A nanobody against an Enterobacterales lipoprotein

A methionine in a glycine-rich loop is the most distinctive residue of this site on an Enterobacterales lipoprotein. The binder is a nanobody, numbered sequentially along its chain rather than by an antibody scheme. All structures and binding outcomes here come from computation, not laboratory measurement.

Target sequence: MFFVLSLFLLSACSLQAEFTPEGENLNDATVGVPYYNQINIFGGIVLSYDIYGKQVIAGDIHPDNLGLHLQYCGDDEFNNCIQIRGIPTKAGIAKVRIHGGLGGGMLSKSGEFDKTYTVTIKDSEGSS

Starting nanobody: QVQLQESGGGLVQAGGSLRLSCAASGSIGSIYEMGWYRQAPGKEREQVAGILRGGRTMYADSVKGRFTISRDNDTVYLQMNSLKPEDTAVYYCAARLISRSSYDLTPGYWGQGTQVTVSS

In silico complex, binder last:
Amino acid sequence: MFFVLSLFLLSACSLQAEFTPEGENLNDATVGVPYYNQINIFGGIVLSYDIYGKQVIAGDIHPDNLGLHLQYCGDDEFNNCIQIRGIPTKAGIAKVRIHGGLGGGMLSKSGEFDKTYTVTIKDSEGSS
Amino acid sequence: QVQLQESGGGLVQAGGSLRLSCAASGSIGSIYEMGWYRQAPGKEREQVAGILRGGRTMYADSVKGRFTISRDNDTVYLQMNSLKPEDTAVYYCAARLISRSSYDLTPGYWGQGTQVTVSS
Repeated sequence: MFFVLSLFLLSACSLQAEFTPEGENLNDATVGVPYYNQINIFGGIVLSYDIYGKQVIAGDIHPDNLGLHLQYCGDDEFNNCIQIRGIPTKAGIAKVRIHGGLGGGMLSKSGEFDKTYTVTIKDSEGSS
Repeated sequence: QVQLQESGGGLVQAGGSLRLSCAASGSIGSIYEMGWYRQAPGKEREQVAGILRGGRTMYADSVKGRFTISRDNDTVYLQMNSLKPEDTAVYYCAARLISRSSYDLTPGYWGQGTQVTVSS
């Protein structure tokens, strides 16, 4: 009779991120219309400062000329909440890549995350 | 290249208070996280409290409401109130620095530890 279960837990695991929204497609945007969406990161604390103490966004948007940008949600000291904001200037596909490191105490191995969302930016209706 | 110097441990009766201090020296300004950890005989080391760059604090459930971590420049403090015999342990200060861009931390730097003994 084997009891395999109990010995597995002493291996230190890296922190692993979970995200909301869970899917890969975010709500559509429209040229000329203010856009907002929010991404939340769970499973650890987002590493949002560089070696000089400067705050760094854990992500980017490509291409960067469509009128959307990332920023932290503001009052959150953890920076686990990232907003997608702006007024799109061109129709197209924005790839929103959320990537960085997770920390949280000296007893856990830090983790990495890398998730890409898609925002489709539609032309404004030509209803003028 | 961080050195941590703890002080403030000792013997105290149950219900009493102690204040631990930890002064960091060496590498500057890159400290991302500092904290207090404890290890009782026969047990694994556990986080007691932590404080991050930006000021967020974290506490073990067993000390919440009784212990307070604070930071003044490169010195971190642990105010321990309403001490219980179960709090008896060696208390360690630890620090982590961000070692490159925003997603990696160094291995922890640890102090030598200071004994806290709570008599009933």

That methionine is the target's Met106. At the start, the binder surrounds it with Glu33 of CDR1, Ala94 and Arg96 of CDR3, and framework residues Tyr37 and Trp110. The binder also meets the target's loop from Ile45 to Gly53, its Glu77 and Phe78, and a strand at Gly100. Every change below is in the binder, and each mutant is compared with the parent, the best design so far.

What is the expected outcome of p.Gly35Ala with p.Ile98Val? Probably greatly diminished binding, so the parent stays. Gly35 in CDR1 grazes the target's Met106, and Ile98 in CDR3 rests against the target's Asp50 and Ile51. The mutant has no reliable pose. Adding a methyl group may crowd the first spot, or removing one may loosen the second, but the pair cannot be separated.

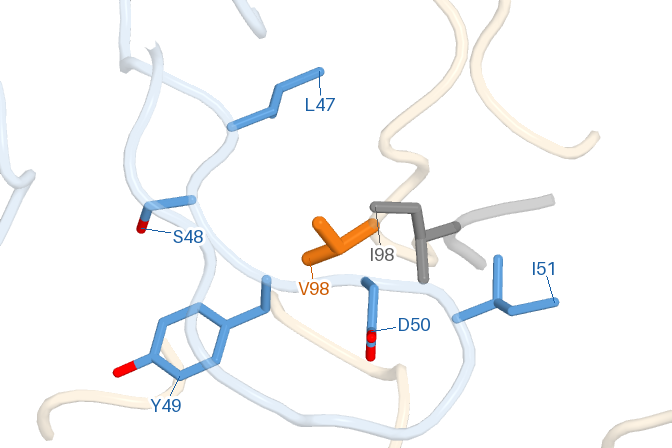
The p.Ile98Val change beside target Leu47, Asp50 and Ile51, with the old side chain gray, the new one orange and target residues blue. In every panel, a dashed line is a polar contact in that particular model; the discussion ignores those that don't recur across predictions.

Is a mutant with p.Arg53Tyr and p.Ile98Thr predicted to bind less or more avidly? Far less avidly, and it is dropped. Arg53 in CDR2 lies against the target's Tyr49 and Gly53, and a rigid ring may not follow the same path. Threonine makes binder position 98 smaller and more polar beside the target's Ile51. With no dependable pose, both explanations remain inferences.

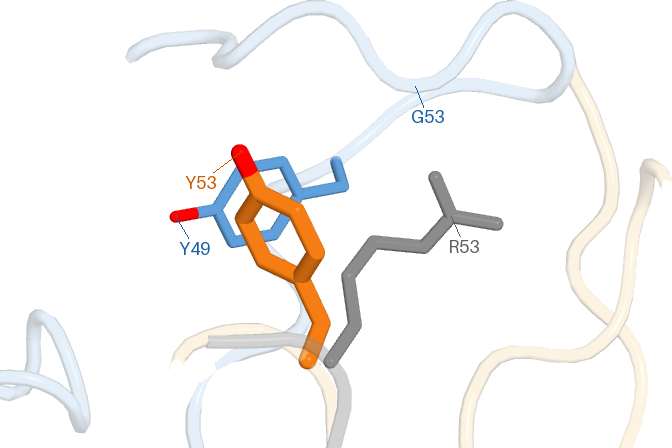
The p.Arg53Tyr change near target Tyr49 and Gly53, with the mutant laid onto the parent's pose.

Do p.Glu33Val, p.Gly35Arg, p.Arg56Asp and p.Tyr103Val undermine the parent's predicted binding? Yes, severely, and none is kept. In the parent, Glu33 hydrogen-bonds to the target's Gly105 backbone, Arg56 lies against the target's Glu77 and Phe78, and Tyr103 covers the target's Gly100. No convincing complex forms. Plausible causes include an aspartate facing a glutamate, a bulky arginine near the target's Met106 and the missing ring.

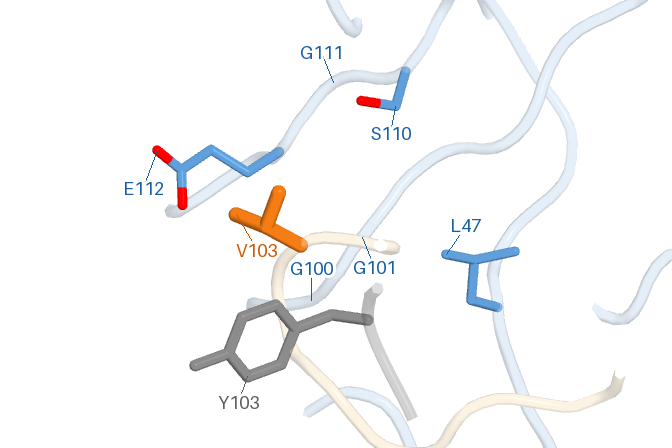
The p.Tyr103Val change near target Gly100, Gly101 and Glu112.

Are p.Ser30Leu and p.Tyr32Leu likely to harm binding? Yes, they are likely very harmful, and the parent stands. In CDR1, Ser30 hydrogen-bonds to the target's Ile51 backbone, while Tyr32 bonds to the target's Ser48 backbone and nestles against Leu47 and Tyr49. Leucine side chains cannot make hydrogen bonds, which may be why the mutant finds no settled position.

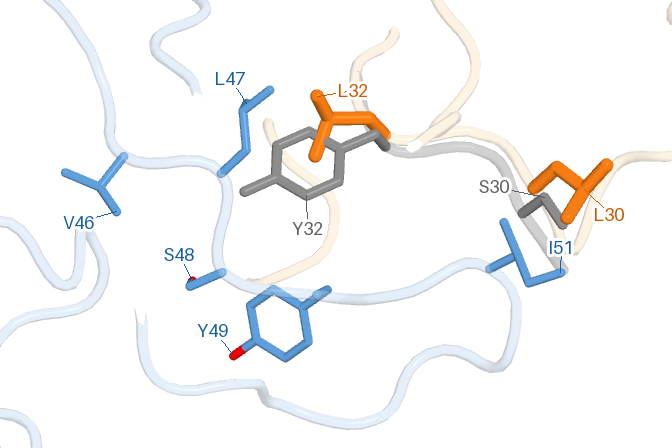
The p.Tyr32Leu and p.Ser30Leu changes near target Leu47, Ser48, Tyr49 and Ile51, overlaid on the parent's pose.

How do p.Ser30Leu, p.Ser102Arg, p.Tyr103Gly and p.Asp104Ser affect the modelled bound state? It is destabilised, so the changes are discarded. The binder's Ser102 and Asp104 only brush the target, near Leu47. Its Ser30 and Tyr103 have clearer roles, so losing a hydroxyl and a ring is a reasonable suspicion, though the pose is too uncertain to confirm it.

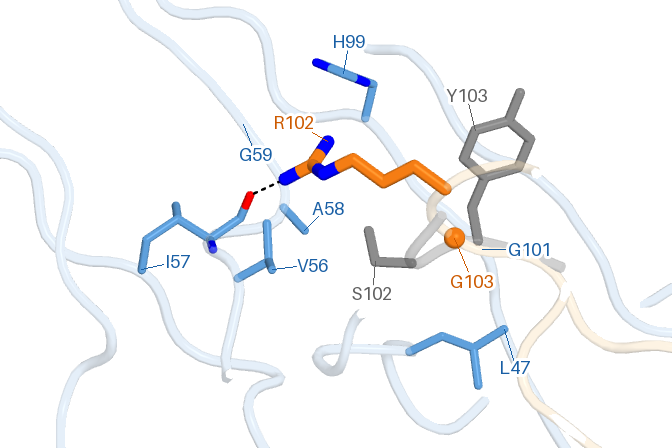
The p.Tyr103Gly and p.Ser102Arg changes near target Leu47, Val56, His99 and Gly101.

Is a mutant with p.Leu52Tyr, p.Arg56Gln and p.Thr57Leu expected to bind better or worse? Much better, and it becomes the parent. In CDR2, Leu52 packs only against the target's Ile45. The larger tyrosine also reaches the target's Phe78 and Gly104, and hydrogen-bonds to the Gly105 backbone. Gln56 keeps arginine's contacts with the target's Glu77 and Phe78, which Leu57 lightly touches.

Elsewhere, the binder's Tyr32 gains a hydrogen bond to the target's Tyr49 backbone, and its Arg53 bonds to the backbone of Asp50 and Ile51. A ring bridging the target's loops is an appealing explanation, but the credit belongs to the set.

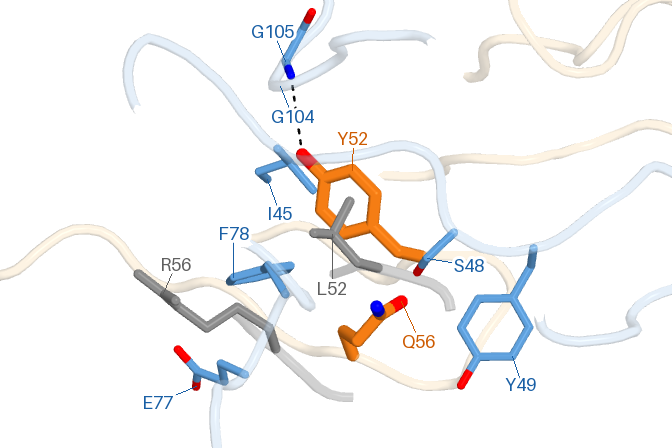
The p.Arg56Gln and p.Leu52Tyr changes near target Ile45, Glu77, Phe78 and Gly105.

What outcome is expected from p.Gly54Gln with p.Arg96Glu? Probably much weaker binding, so both are left behind. The binder's Gly54 skims the target's Tyr49. Its Arg96 lies along the target's Met106 and hydrogen-bonds to the backbone of Gly105 and Ser108. The mutant cannot be placed with confidence. A carboxylate may sit badly among backbone carbonyls, or CDR2 may need the flexibility of glycine.

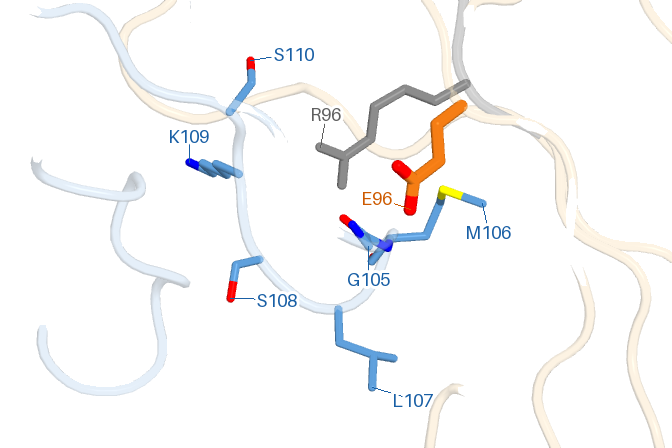
The p.Arg96Glu change near target Gly105, Met106 and Ser108, overlaid on the parent's pose.

Do p.Ser102Gly and p.Gly108Ala make the predicted binding less or more avid? More avid, and both carry forward. In CDR3, Ser102 contacts the target's Asp50, whereas glycine merely grazes Leu47. The binder's Gly108 hardly reaches the target's Met106, but alanine packs against it. The binder's Arg96 gains a hydrogen bond to the Met106 backbone, while its Tyr52 loses the one to Gly105. A methyl group may complete the methionine's nonpolar surroundings, although the new glycine could also help by freeing the loop.

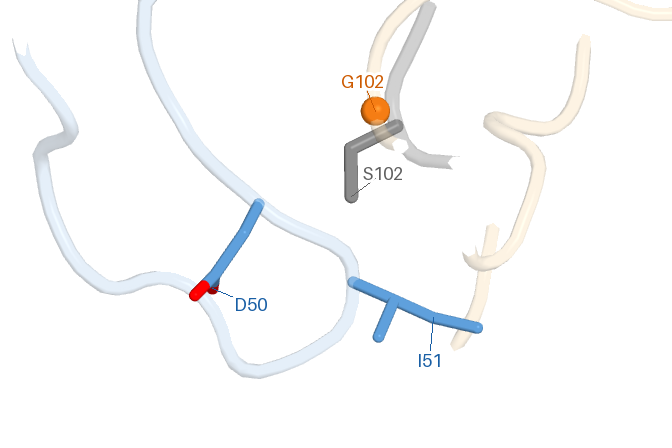
The p.Ser102Gly change near target Asp50 and Ile51.

Do p.Leu57Arg, p.Ser99Met and p.Leu105Ala undermine the modelled interface? Yes, badly, and the parent is retained. By now the backbone of the binder's Leu57 hydrogen-bonds to the target's Glu77. Its Leu105 packs against the target's Leu47 and Ser110, with a backbone bond to the latter, and its Ser99 grazes Ile51. None of the replacements holds a steady contact, and the binder's Arg53 and Tyr103 also lose interactions. Alanine is perhaps too short to fill leucine's space.

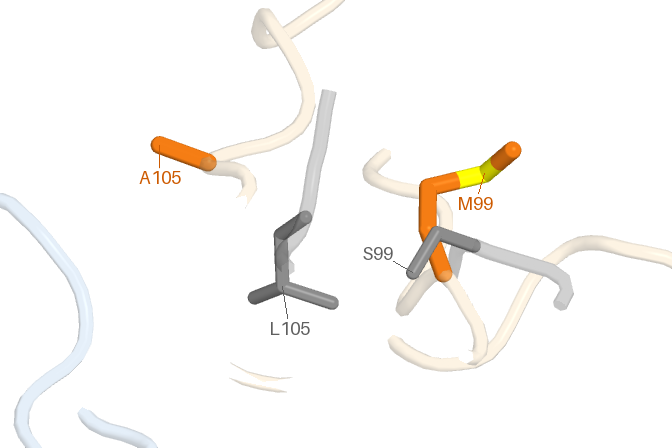
The p.Leu105Ala and p.Ser99Met changes, with the parent laid onto the mutant's pose and no target residue near enough to draw.

Are p.Gly29Ser, p.Arg96Gln, p.Arg100Pro and p.Asp104Ser likely to harm binding? No, they are likely beneficial, and this mutant is the new parent. Gln96 still lies against the target's Met106 but gives up arginine's backbone hydrogen bonds, and the binder's Glu33 loses its bond to Gly105. Binder positions 29 and 100 still just graze the target's Ile51, as position 104 does Leu47 and Ser110. The contacts do not explain the gain, though proline might steady CDR3.

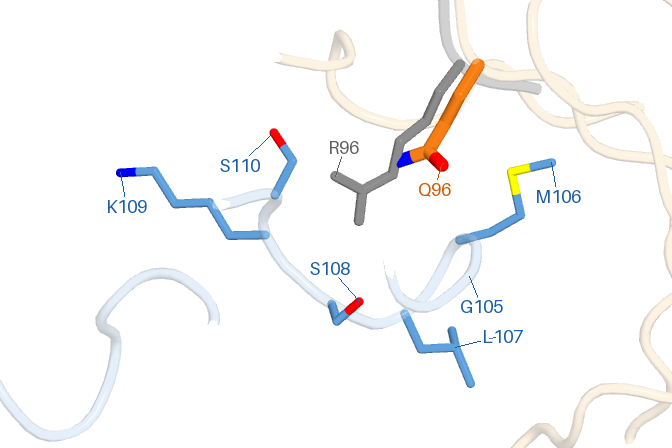
The p.Arg96Gln change near target Gly105, Met106 and Ser108.

What is the computed effect of p.Leu57Lys and p.Ser104Arg on the bound state? It is destabilised, and neither is adopted. Arg104 goes beyond serine's glancing contacts to form a salt bridge with the target's Glu112. Lys57, however, loses the backbone hydrogen bond to the target's Glu77. An exposed salt bridge competes with water and may not repay that loss.

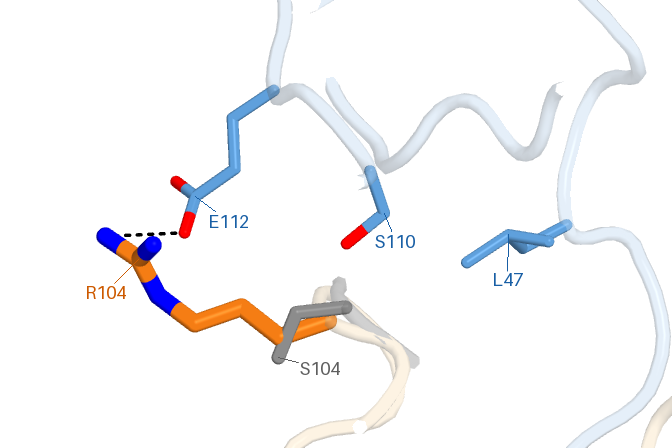
The p.Ser104Arg change near target Leu47, Ser110 and Glu112.

Should p.Tyr32Phe, p.Gly54Arg, p.Gln96Arg and p.Pro100Arg bind better or worse in prediction? Far worse, leaving the parent in place. No trustworthy pose emerges. Phenylalanine lacks the hydroxyl of the binder's Tyr32, which bonds to the target's Ser48 and Tyr49 backbone, and arginine replaces a glycine close to Tyr49. The arginines at binder positions 96 and 100 were present in earlier parents, so suspicion leans toward the other changes.

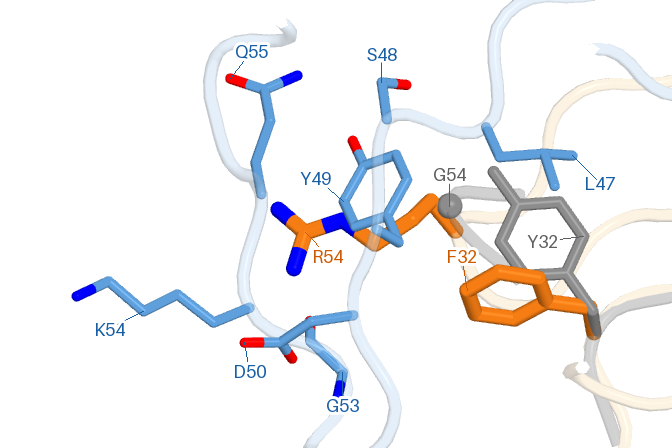
The p.Tyr32Phe and p.Gly54Arg changes near target Ser48, Tyr49 and Lys54, overlaid on the parent's pose.

What is the expected outcome of p.Tyr32Phe, p.Tyr52Phe and p.Leu57Lys? Probably diminished binding, so the parent stays. Phe32 loses tyrosine's hydrogen bonds and its contact with the target's Tyr49, lying instead against Ile45, Leu47 and Gly103. Phe52 keeps the target's Ile45 and Phe78 and adds Gly105, while Lys57 lets go of Glu77. The binder's Ser29 and Ser30 gain bonds to the target's Ile51 backbone, but its Arg53 loses its backbone bonds and its Met58 leaves Phe78. The hydroxyl at binder position 32 may help keep these loops aligned.

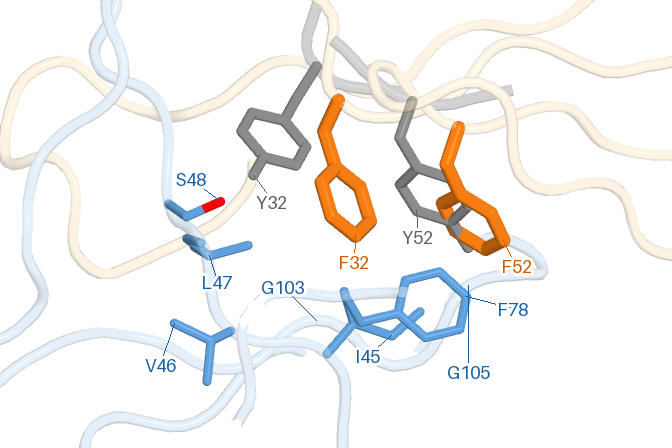
The p.Tyr32Phe and p.Tyr52Phe changes near target Ile45, Leu47, Ser48 and Phe78.

Is a mutant with p.Tyr32Lys, p.Gly55Lys and p.Tyr103Asn predicted to bind less or more avidly? Much less avidly, and it is set aside. The binder's Tyr103 now spreads over the target's His99, Gly100 and Glu112, and its Gly55 just touches Glu77. The mutant has no reliable pose. Glycine leaves a strand's backbone open to a flat ring, a surface that asparagine probably cannot cover, and Lys32 removes another ring from the target's Leu47 and Tyr49.

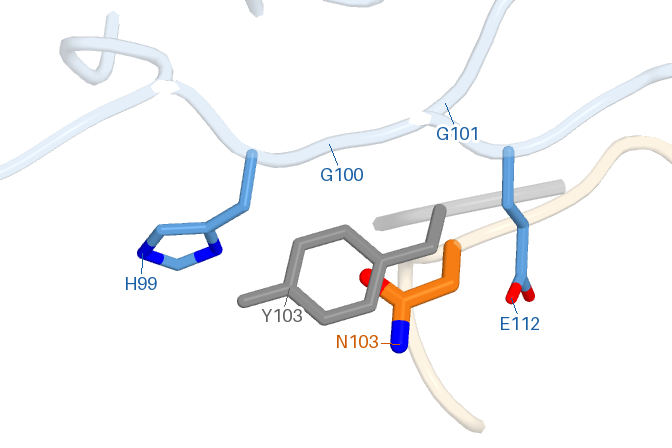
The p.Tyr103Asn change near target His99, Gly100, Gly101 and Glu112.

Do p.Tyr52Leu, p.Gln56Lys, p.Pro107Lys and p.Ala108Gly undermine predicted binding? Yes, greatly, and none carries forward. Leu52 keeps the target's Phe78 but loses Ile45. Lys56 still lies against the target's Glu77 and Phe78, without glutamine's hydrogen bond to the Glu77 backbone. Gly108 retreats from the target's Met106, and binder position 107 makes no steady contact either way. The binder's Tyr32, Leu57 and Leu105 also lose interactions. Undoing earlier changes seems to loosen several patches together.

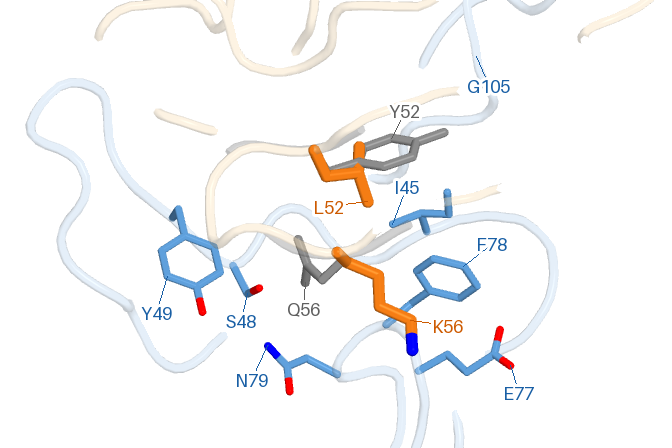
The p.Gln56Lys and p.Tyr52Leu changes near target Ile45, Glu77 and Phe78.

Are p.Glu33Asp, p.Gln96Glu, p.Pro100Thr and p.Tyr103Lys likely to harm binding? Yes, likely by a wide margin, and the parent holds. The binder's Glu33 and Gln96 both flank the target's Met106, so these changes shorten one neighbour and charge the other. Lysine removes the ring from the target's strand, and threonine frees the backbone that proline restrains near Ile51. Without a credible pose, the blame cannot be divided.

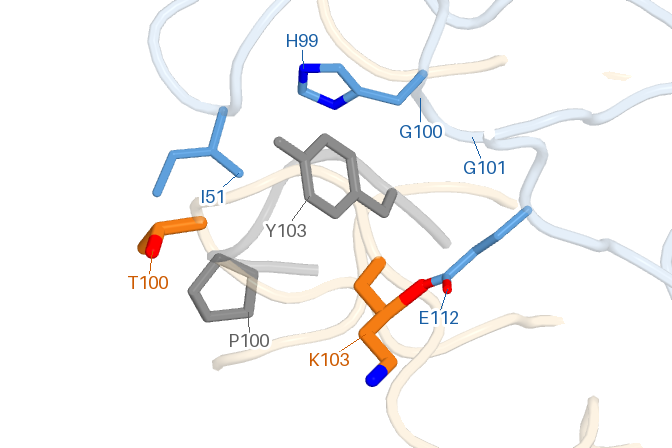
The p.Tyr103Lys and p.Pro100Thr changes near target Ile51, His99, Gly100 and Glu112.

How do p.Gly55Ala, p.Leu57Ile and p.Ile98Phe affect the modelled bound state? It is strongly destabilised, and they are not kept. Ala55 loses glycine's faint contact with the target's Glu77, and Ile57 loses the backbone bond to it. Phe98 keeps the target's Ile51 but trades Leu47 for Asp50, while the binder's Arg53 slips off the target's Gly53. Added bulk and branching may distort closely fitted loops.

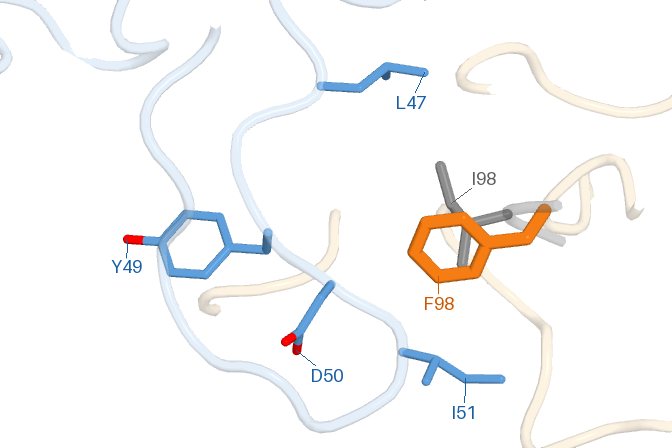
The p.Ile98Phe change near target Leu47, Tyr49, Asp50 and Ile51.

The best design overall carries p.Gly29Ser, p.Leu52Tyr, p.Arg56Gln, p.Thr57Leu, p.Arg96Gln, p.Arg100Pro, p.Ser102Gly, p.Asp104Ser and p.Gly108Ala. It has a confidently modelled interface and is predicted to bind far better than the start.

Final nanobody: QVQLQESGGGLVQAGGSLRLSCAASGSISSIYEMGWYRQAPGKEREQVAGIYRGGQLMYADSVKGRFTISRDNDTVYLQMNSLKPEDTAVYYCAAQLISPSGYSLTPAYWGQGTQVTVSS

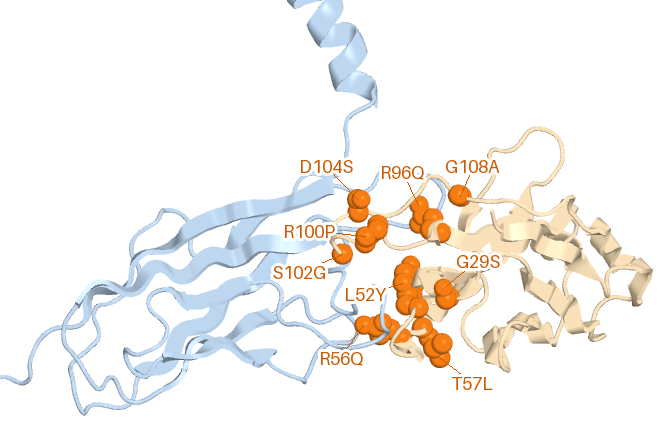
The whole final complex, with the target pale blue, the binder pale orange and side chains that differ from the start as orange spheres.

Since every mutant combines changes, the lessons for single positions are inferences. The predictions favor enclosing the target's Met106 with the binder's Glu33, Tyr37, Ala94, Gln96, Ala108 and Trp110, mixing rings, small methyl groups and longer polar side chains. Along the target's loop from Leu47 to Gly53, they favor Tyr32 and Arg53, which both pack and bond to backbone, supported by aliphatic Ile98 and Leu105. Around the target's Ile45, Glu77 and Phe78, they favor a ring at binder position 52, with Gln56, Leu57 and Met58. Over the target's Gly100, they favor the flat ring of Tyr103.

The predictions disfavor mutants that replace the binder's Tyr32, Ile98 or Tyr103, enlarge its glycines at 35, 54 or 55, or put glutamate at 96 or a positive charge at 57. Overall, they favor close packing and hydrogen bonds to the target's backbone over added charge.